Interviewer: The target is an antitoxin VbhA domain-containing protein from Pyrodictiaceae, possibly just one domain of it: MRPWADPMARGIHPDPAVERAVREVRAVRERIGALLTLARRARAAGRGDEAERILDDFFEGRIGYETARKKLERLAEC

The starting binder is an antibody Fv: VH: EVHLVESGGALVKPGGSLKLSCAASGFSLNTIYSSWVRQTPDKRLEWVATILLSGSYTYYPDSVKGQFTISRDNAKNTLYLQMSSLKSEDTAMYYCSIANQNGKTYWGQGTSVTVSS VL: DVLMTQTPLSLPVSLGDQASISCKSSQSLLDSNGDNWLEWYLQKPGQSPKLLVYKEFFLASGVPDRFSGSGSGTDFTLKISRVEAEDLGTYYCFQNSVDHSAFGGGTKLEIK

Co-folded model of the target and the binder:
Amino acid sequence: MRPWADPMARGIHPDPAVERAVREVRAVRERIGALLTLARRARAAGRGDEAERILDDFFEGRIGYETARKKLERLAEC
Amino acid sequence: EVHLVESGGALVKPGGSLKLSCAASGFSLNTIYSSWVRQTPDKRLEWVATILLSGSYTYYPDSVKGQFTISRDNAKNTLYLQMSSLKSEDTAMYYCSIANQNGKTYWGQGTSVTVSS
Amino acid sequence: DVLMTQTPLSLPVSLGDQASISCKSSQSLLDSNGDNWLEWYLQKPGQSPKLLVYKEFFLASGVPDRFSGSGSGTDFTLKISRVEAEDLGTYYCFQNSVDHSAFGGGTKLEIK
Repeated sequence: MRPWADPMARGIHPDPAVERAVREVRAVRERIGALLTLARRARAAGRGDEAERILDDFFEGRIGYETARKKLERLAEC
Repeated sequence: EVHLVESGGALVKPGGSLKLSCAASGFSLNTIYSSWVRQTPDKRLEWVATILLSGSYTYYPDSVKGQFTISRDNAKNTLYLQMSSLKSEDTAMYYCSIANQNGKTYWGQGTSVTVSS
Repeated sequence: DVLMTQTPLSLPVSLGDQASISCKSSQSLLDSNGDNWLEWYLQKPGQSPKLLVYKEFFLASGVPDRFSGSGSGTDFTLKISRVEAEDLGTYYCFQNSVDHSAFGGGTKLEIK
């Protein structure tokens, strides 16, 4: 199994605070991936410009993850 | 309105030490990660340090391990790079590169370090 | 550490040409989720690097769609369908997928 994507994948045994920090990086990446999947679906449904505005608001910190996800889900389903 | 300003770059002799600063405005440095990246005179970019979350974990490439130390001061919203045992190959423009809570990365304009006898 | 090899080192073009820049990693960049956290940056003279592409093929905000990223695993490509003057400068690939992030050596896009 390749060590991948995480600083922790190098086989270092972190204390609990380090383990938490690595988990938070991983969680941010998972959220980005989920939003991008939804944005791709919204683009396929003809709503790409709206999806890009929502992604921009998310990355700039104007809206949180759950707000961005719900908005993109609505665009992807309609 | 995010703004990163590096400072502390100087001309130093081999074996010397230097501490660089990166002052952030427009967002909190309580971020998922913050990094230092250097650009050598031949225009190559090299990552040299990362600090995760409020200082919980730091890591470095083999080329500078034991020589550089990244740190941050949340009260001053400032990222630091402590450099020691400087060598001519450490001559570079040093940039800070900081990711916000949502993974967007910002770069400063750089501060110049020259190591020469 | 992962080595990132960019080719070519210099890419002379005429305005309007298509340009293609290659980045190869010494090991697979796939993370545990099957994602490649590979980025492309453009640096113009006197400026800091600016993000063009993240997660191998997603364009950063404000980047025109004449740019496209592709690839997987170890082989990645940045393409510009019609080079414009504002596209000139040095392009870097950057991996943040595996242990110890790394840049490619750069590709200078310049006028013939």

Where does it sit?

Designer: Mainly on helices. VH covers target Val18 to Val28 and, through CDR-H3, Phe58 to Glu60, while VL meets Arg29 to Arg40. Numbering is sequential along each chain, and residues without VH or VL belong to the target. All structures and outcomes here are computed, with no binding measured.

Interviewer: The first step pairs VL D31E with VL K55E. What happens?

Designer: It ranks worse than the start, which remains the baseline. VL position 31 has no steady contact either way, VL Glu55 loses the lysine's faint touch on Gly33 and Leu36, and the pose shifts. Such small contact changes explain little.

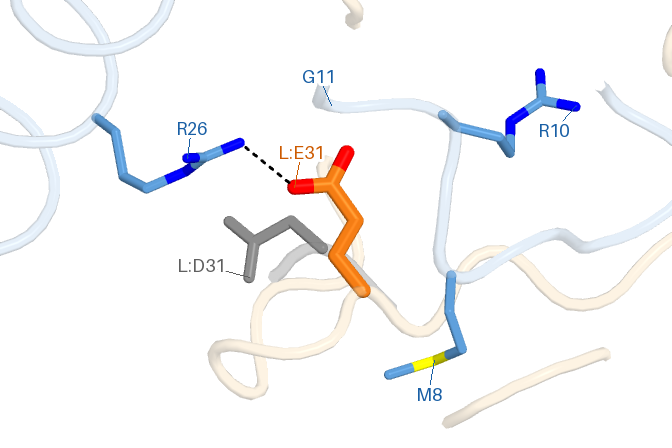
VL D31E near target Arg10 and Arg26, with the old binder laid onto the new pose, the old side chain gray, the new orange and the target blue. Here and below, any dashes link polar atoms that lie close in one sampled model; the discussion ignores those that don't recur across predictions.

Interviewer: What about VH N102Y and G103S, in CDR-H3?

Designer: The calculation strongly disfavors them. VH Asn102 packs on Phe58 and hydrogen-bonds to its backbone, and VH Gly103 grazes Val28 and Ile32. The variant has no reliable pose, perhaps because this turn cannot fit larger side chains.

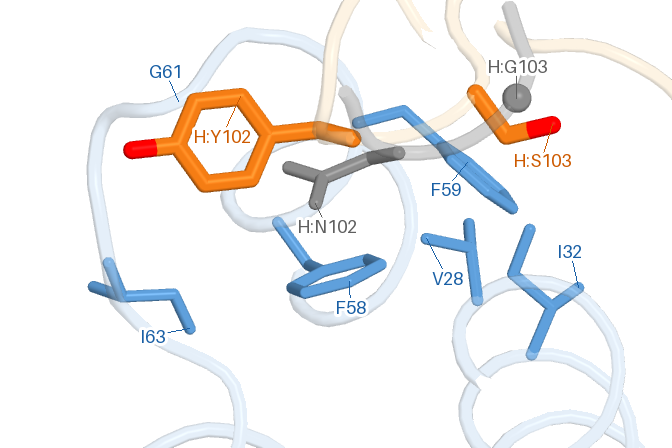
VH N102Y and G103S with target Val28, Ile32, Phe58 and Phe59.

Interviewer: And VH S28T with I32L, in CDR-H1?

Designer: Computed binding goes up, and both enter the baseline. VH position 28 stays out of contact. VH Ile32 packs on Val28, whereas leucine also reaches Val25. Branching farther from the backbone may suit this hydrophobic patch, though neither substitution is tested alone.

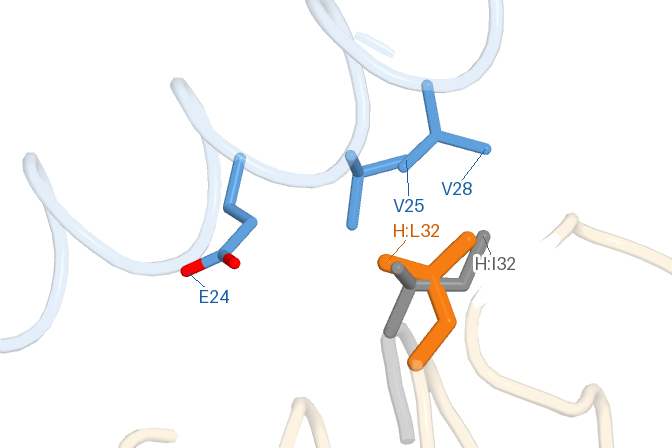
VH I32L with target Glu24, Val25 and Val28.

Interviewer: Next come VL D31H, K55T and F57W.

Designer: They rank worse. VL His31 gains packing on Trp4, VL Thr55 settles against Leu36, and VL Trp57 extends the phenylalanine's contact with Arg40 to Leu36 and Arg43. VL Asn33 loses Glu30, but the contacts, mostly gains, do not explain the result.

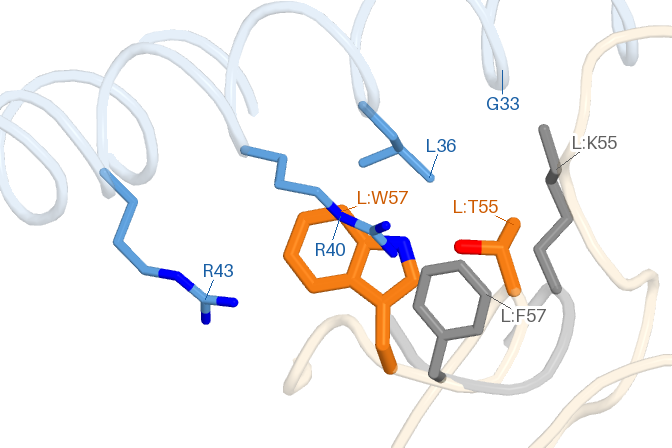
VL F57W and K55T with target Gly33, Leu36, Arg40 and Arg43.

Interviewer: How do VH N100D and K104L fare?

Designer: Computed binding falls sharply, and no dependable pose emerges. In the baseline, VH Asn100 hydrogen-bonds to the Phe59 backbone, while VH Lys104 packs on Phe59 and forms a salt bridge with Glu60. Removing a positive charge and adding a negative one near that glutamate is a plausible cause.

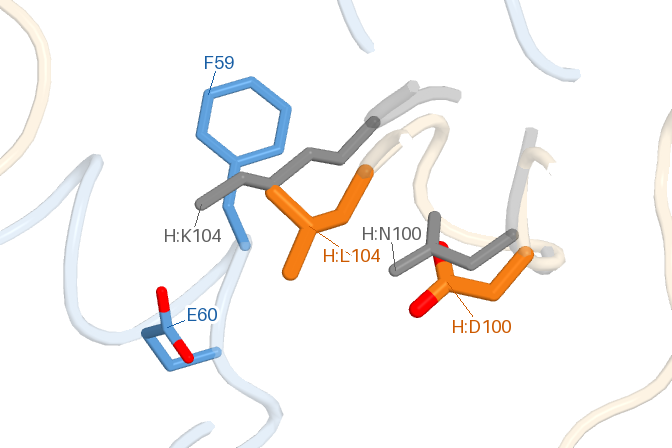
VH K104L and N100D with target Phe59 and Glu60.

Interviewer: What of VL S97R and D99L, in CDR-L3?

Designer: They rank far worse. VL Arg97, like the serine, only brushes the target. VL Leu99 trades a salt bridge with Arg10 for packing on Met8, and VL Trp37 loses Ile32. These losses may outweigh a new bridge between VL Asp35 and Arg40.

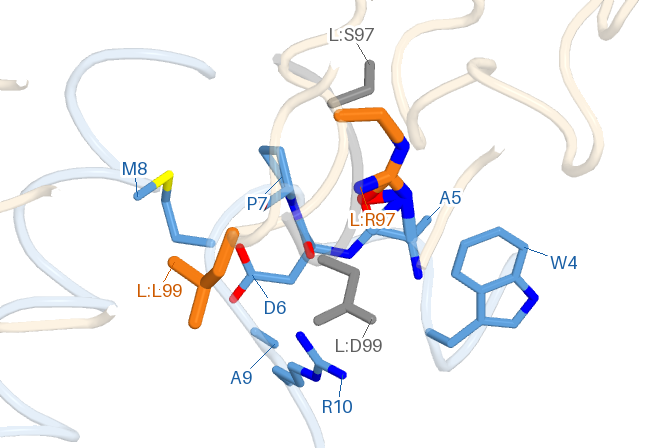
VL D99L and S97R with target Trp4 through Arg10, the old binder laid onto the new pose.

Interviewer: Suppose we combine VH L32D and VL H100F.

Designer: That is computed to be unfavorable. VH Asp32 gives up the leucine's packing on Val25 and hardly reaches Val28, as might be expected of a short, charged group facing valines. VL position 100 remains out of contact. The pose shifts, and VH Tyr106 loses its hydrogen bond to Glu60.

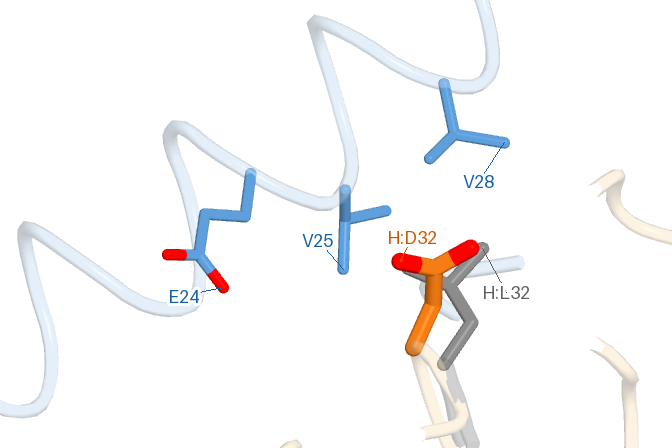
VH L32D with target Glu24, Val25 and Val28.

Interviewer: And VH Y57I with G103V?

Designer: Computed binding goes down. In CDR-H2, VH Ile57 packs on Val18 as the tyrosine does, and VH Val103 firms up the contact with Ile32. However, the pose moves and VH Leu53 leaves Ala21. Valine may strain a turn suited to glycine.

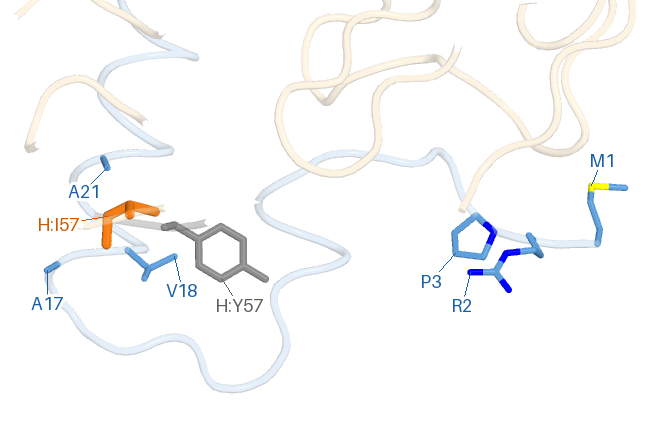
VH Y57I with target Ala17, Val18 and Ala21.

Interviewer: Take VH N100L, VH K104M and VL N96I together.

Designer: The calculation disfavors them heavily. VH Leu100 loses the hydrogen bond to Phe59, VH Met104 keeps Phe59 but loses Glu60, and VL Ile96 loses a backbone hydrogen bond to Arg29. The pose shifts too. Hydrophobic side chains seem poor replacements for this polar network.

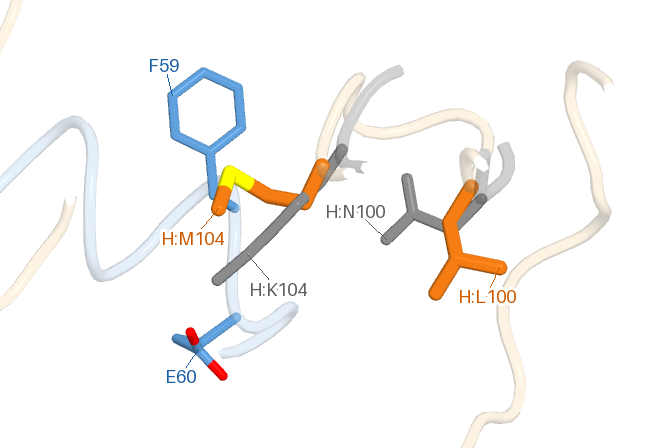
VH K104M and N100L with target Phe59 and Glu60.

Interviewer: What do VH L32K and VL D99N do?

Designer: They rank much worse. VH Lys32 keeps Val28 and gains a salt bridge with Glu24, but drops Val25. VL Asn99 loses the bridge with Arg10 and only skims Asp6. An exposed ion pair may not repay those losses.

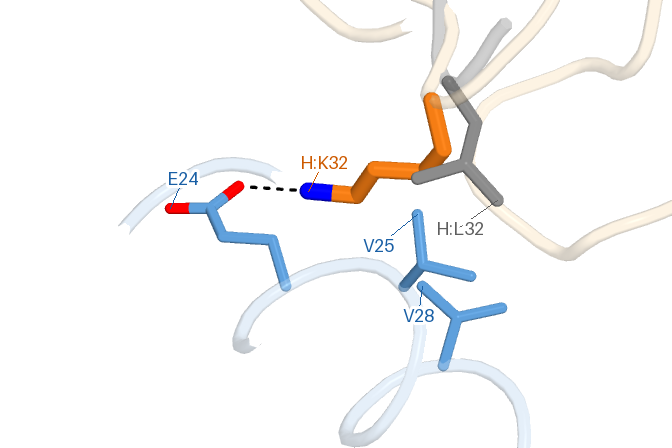
VH L32K with target Glu24, Val25 and Val28.

Interviewer: How about VH L32F with VL S61D?

Designer: The pair is computed to be unfavorable, and the pose shifts. VH Phe32 still covers both valines. In CDR-L2, VL Ser61 hydrogen-bonds to target Asp56, whereas aspartate places a negative charge near both that residue and Glu60. Repulsion is a likely contributor.

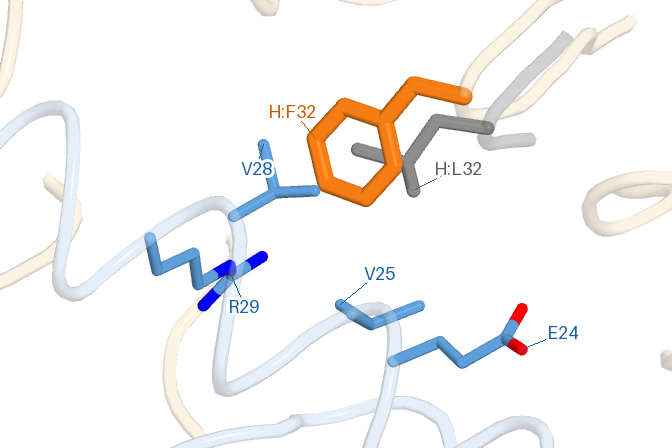
VH L32F with target Glu24, Val25, Val28 and Arg29.

Interviewer: Now VH G55A, VL E56D and VL N96D.

Designer: The calculation favors them, and all join the baseline. VH Ala55 packs on Ala17 and Val18, where glycine has no steady contact. VL Asp56, unlike the glutamate, forms a salt bridge with Arg40 and a backbone hydrogen bond with Arg43. VL Asp96 keeps its backbone bond to Arg29 and adds a salt bridge. Acids suit these arginines, but the pose also shifts and the credit cannot be divided.

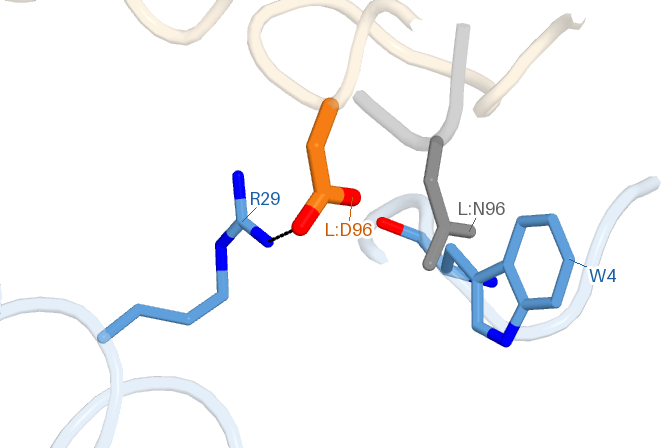
VL N96D with target Trp4 and Arg29.

Interviewer: What follows from VL D35N and S97F?

Designer: They rank better, and both are carried forward. In CDR-L1, VL Asn35 keeps Leu36 and Thr37, exchanges the Arg40 salt bridge for a hydrogen bond, and adds one to the Gly33 backbone. An amide can donate that bond, which a carboxylate cannot. VL Phe97, like serine, just grazes Arg29, while VL Asp56 gains a bridge with Arg43. Either substitution could be responsible.

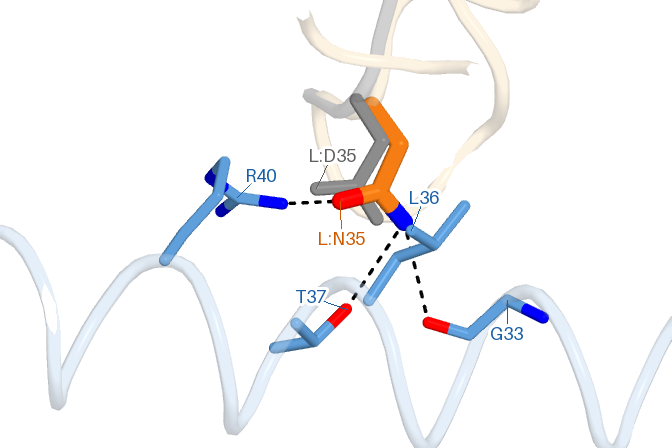
VL D35N with target Gly33, Leu36, Thr37 and Arg40.

Interviewer: And VH N30R with T31V?

Designer: Computed binding is essentially unchanged, so the baseline stays. Neither original CDR-H1 residue has a steady contact. VH Arg30 gains a salt bridge with Glu24, while VH Val31 stays clear. Exposure to water may limit that bridge's value.

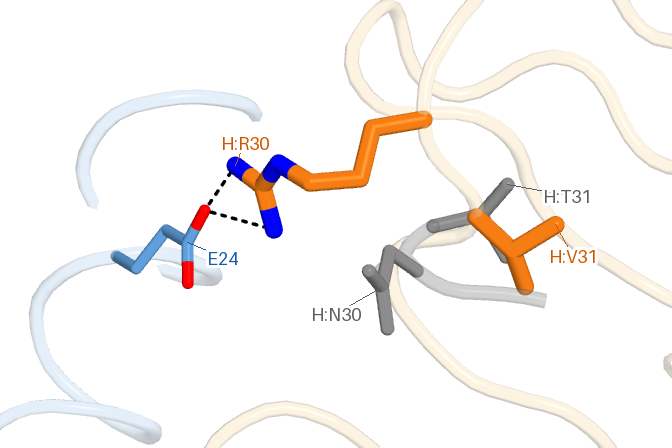
VH N30R and T31V with target Glu24, the old binder laid onto the new pose.

Interviewer: What about VL D99S and S101P?

Designer: They rank about level and are not kept. In this baseline VL Asp99 merely brushes Asp6, with no Arg10 bridge left to lose. VL Ser99 grazes Trp4 and VL Pro101 newly packs on it, without evident benefit.

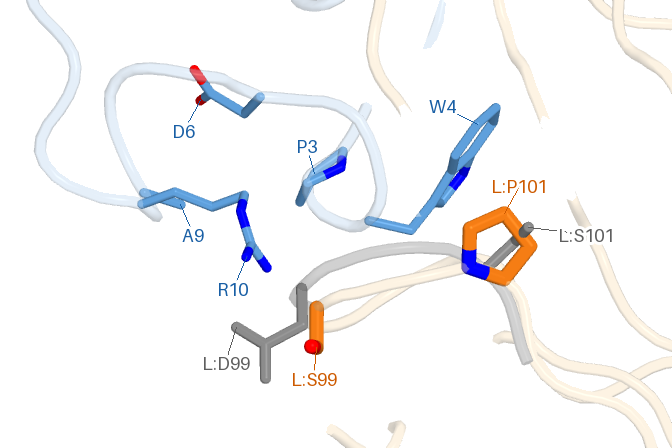
VL D99S and S101P with target Trp4, Asp6 and Arg10.

Interviewer: And VL W37L with D96S?

Designer: Computed binding drops. VL Trp37, in CDR-L1, packs on Arg29 and Ile32, but the smaller leucine holds neither. VL Ser96 loses the backbone hydrogen bond to Arg29. Both substitutions loosen contact with the same arginine, which probably matters.

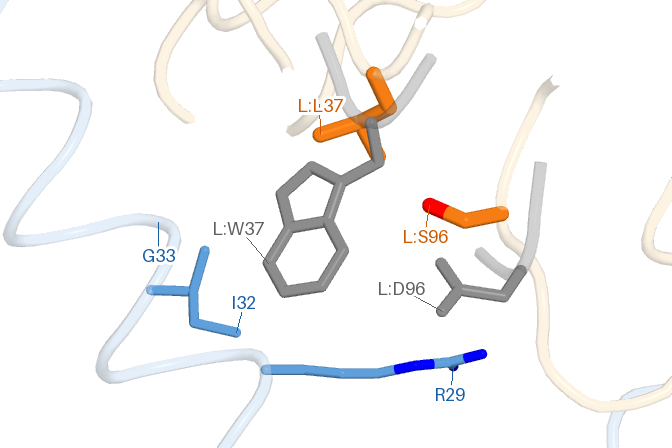
VL W37L and D96S with target Arg29, Ile32 and Gly33.

Interviewer: Which design comes out best overall?

Designer: The one carrying VH S28T, I32L and G55A, plus VL D35N, E56D, N96D and S97F. It ranks far better than the start, with a confidently predicted interface: VH: EVHLVESGGALVKPGGSLKLSCAASGFTLNTLYSSWVRQTPDKRLEWVATILLSASYTYYPDSVKGQFTISRDNAKNTLYLQMSSLKSEDTAMYYCSIANQNGKTYWGQGTSVTVSS VL: DVLMTQTPLSLPVSLGDQASISCKSSQSLLDSNGNNWLEWYLQKPGQSPKLLVYKDFFLASGVPDRFSGSGSGTDFTLKISRVEAEDLGTYYCFQDFVDHSAFGGGTKLEIK

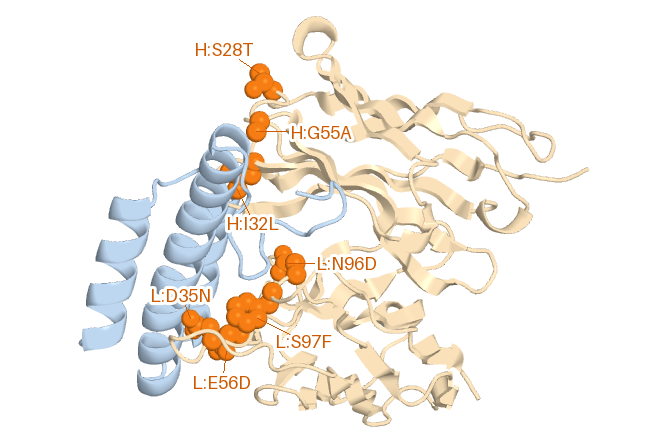
The final complex, with the target pale blue, the binder pale orange and side chains that differ from the start as orange spheres.

Interviewer: So what does this target want from a binder?

Designer: The predictions favor hydrophobic contact along the Ala17 to Val28 stretch, with leucine at VH 32, alanine at VH 55 and tyrosine at VH 57. Around Phe58 to Glu60, they favor the original CDR-H3: VH Asn100 and Asn102 for backbone hydrogen bonds, glycine at VH 103, and VH Lys104 and Tyr106 for the glutamate. Along Arg29 to Arg43, they favor tryptophan at VL 37, an amide at VL 35 and aspartates at VL 56 and 96, with VL Phe58 packing around Leu36.

They disfavor designs with charge at VH 32, added acid near target Asp56 and Glu60, a bulkier CDR-H3 turn, or hydrophobic replacements for its polar residues. Because the substitutions come in groups, each preference for a single position remains an inference.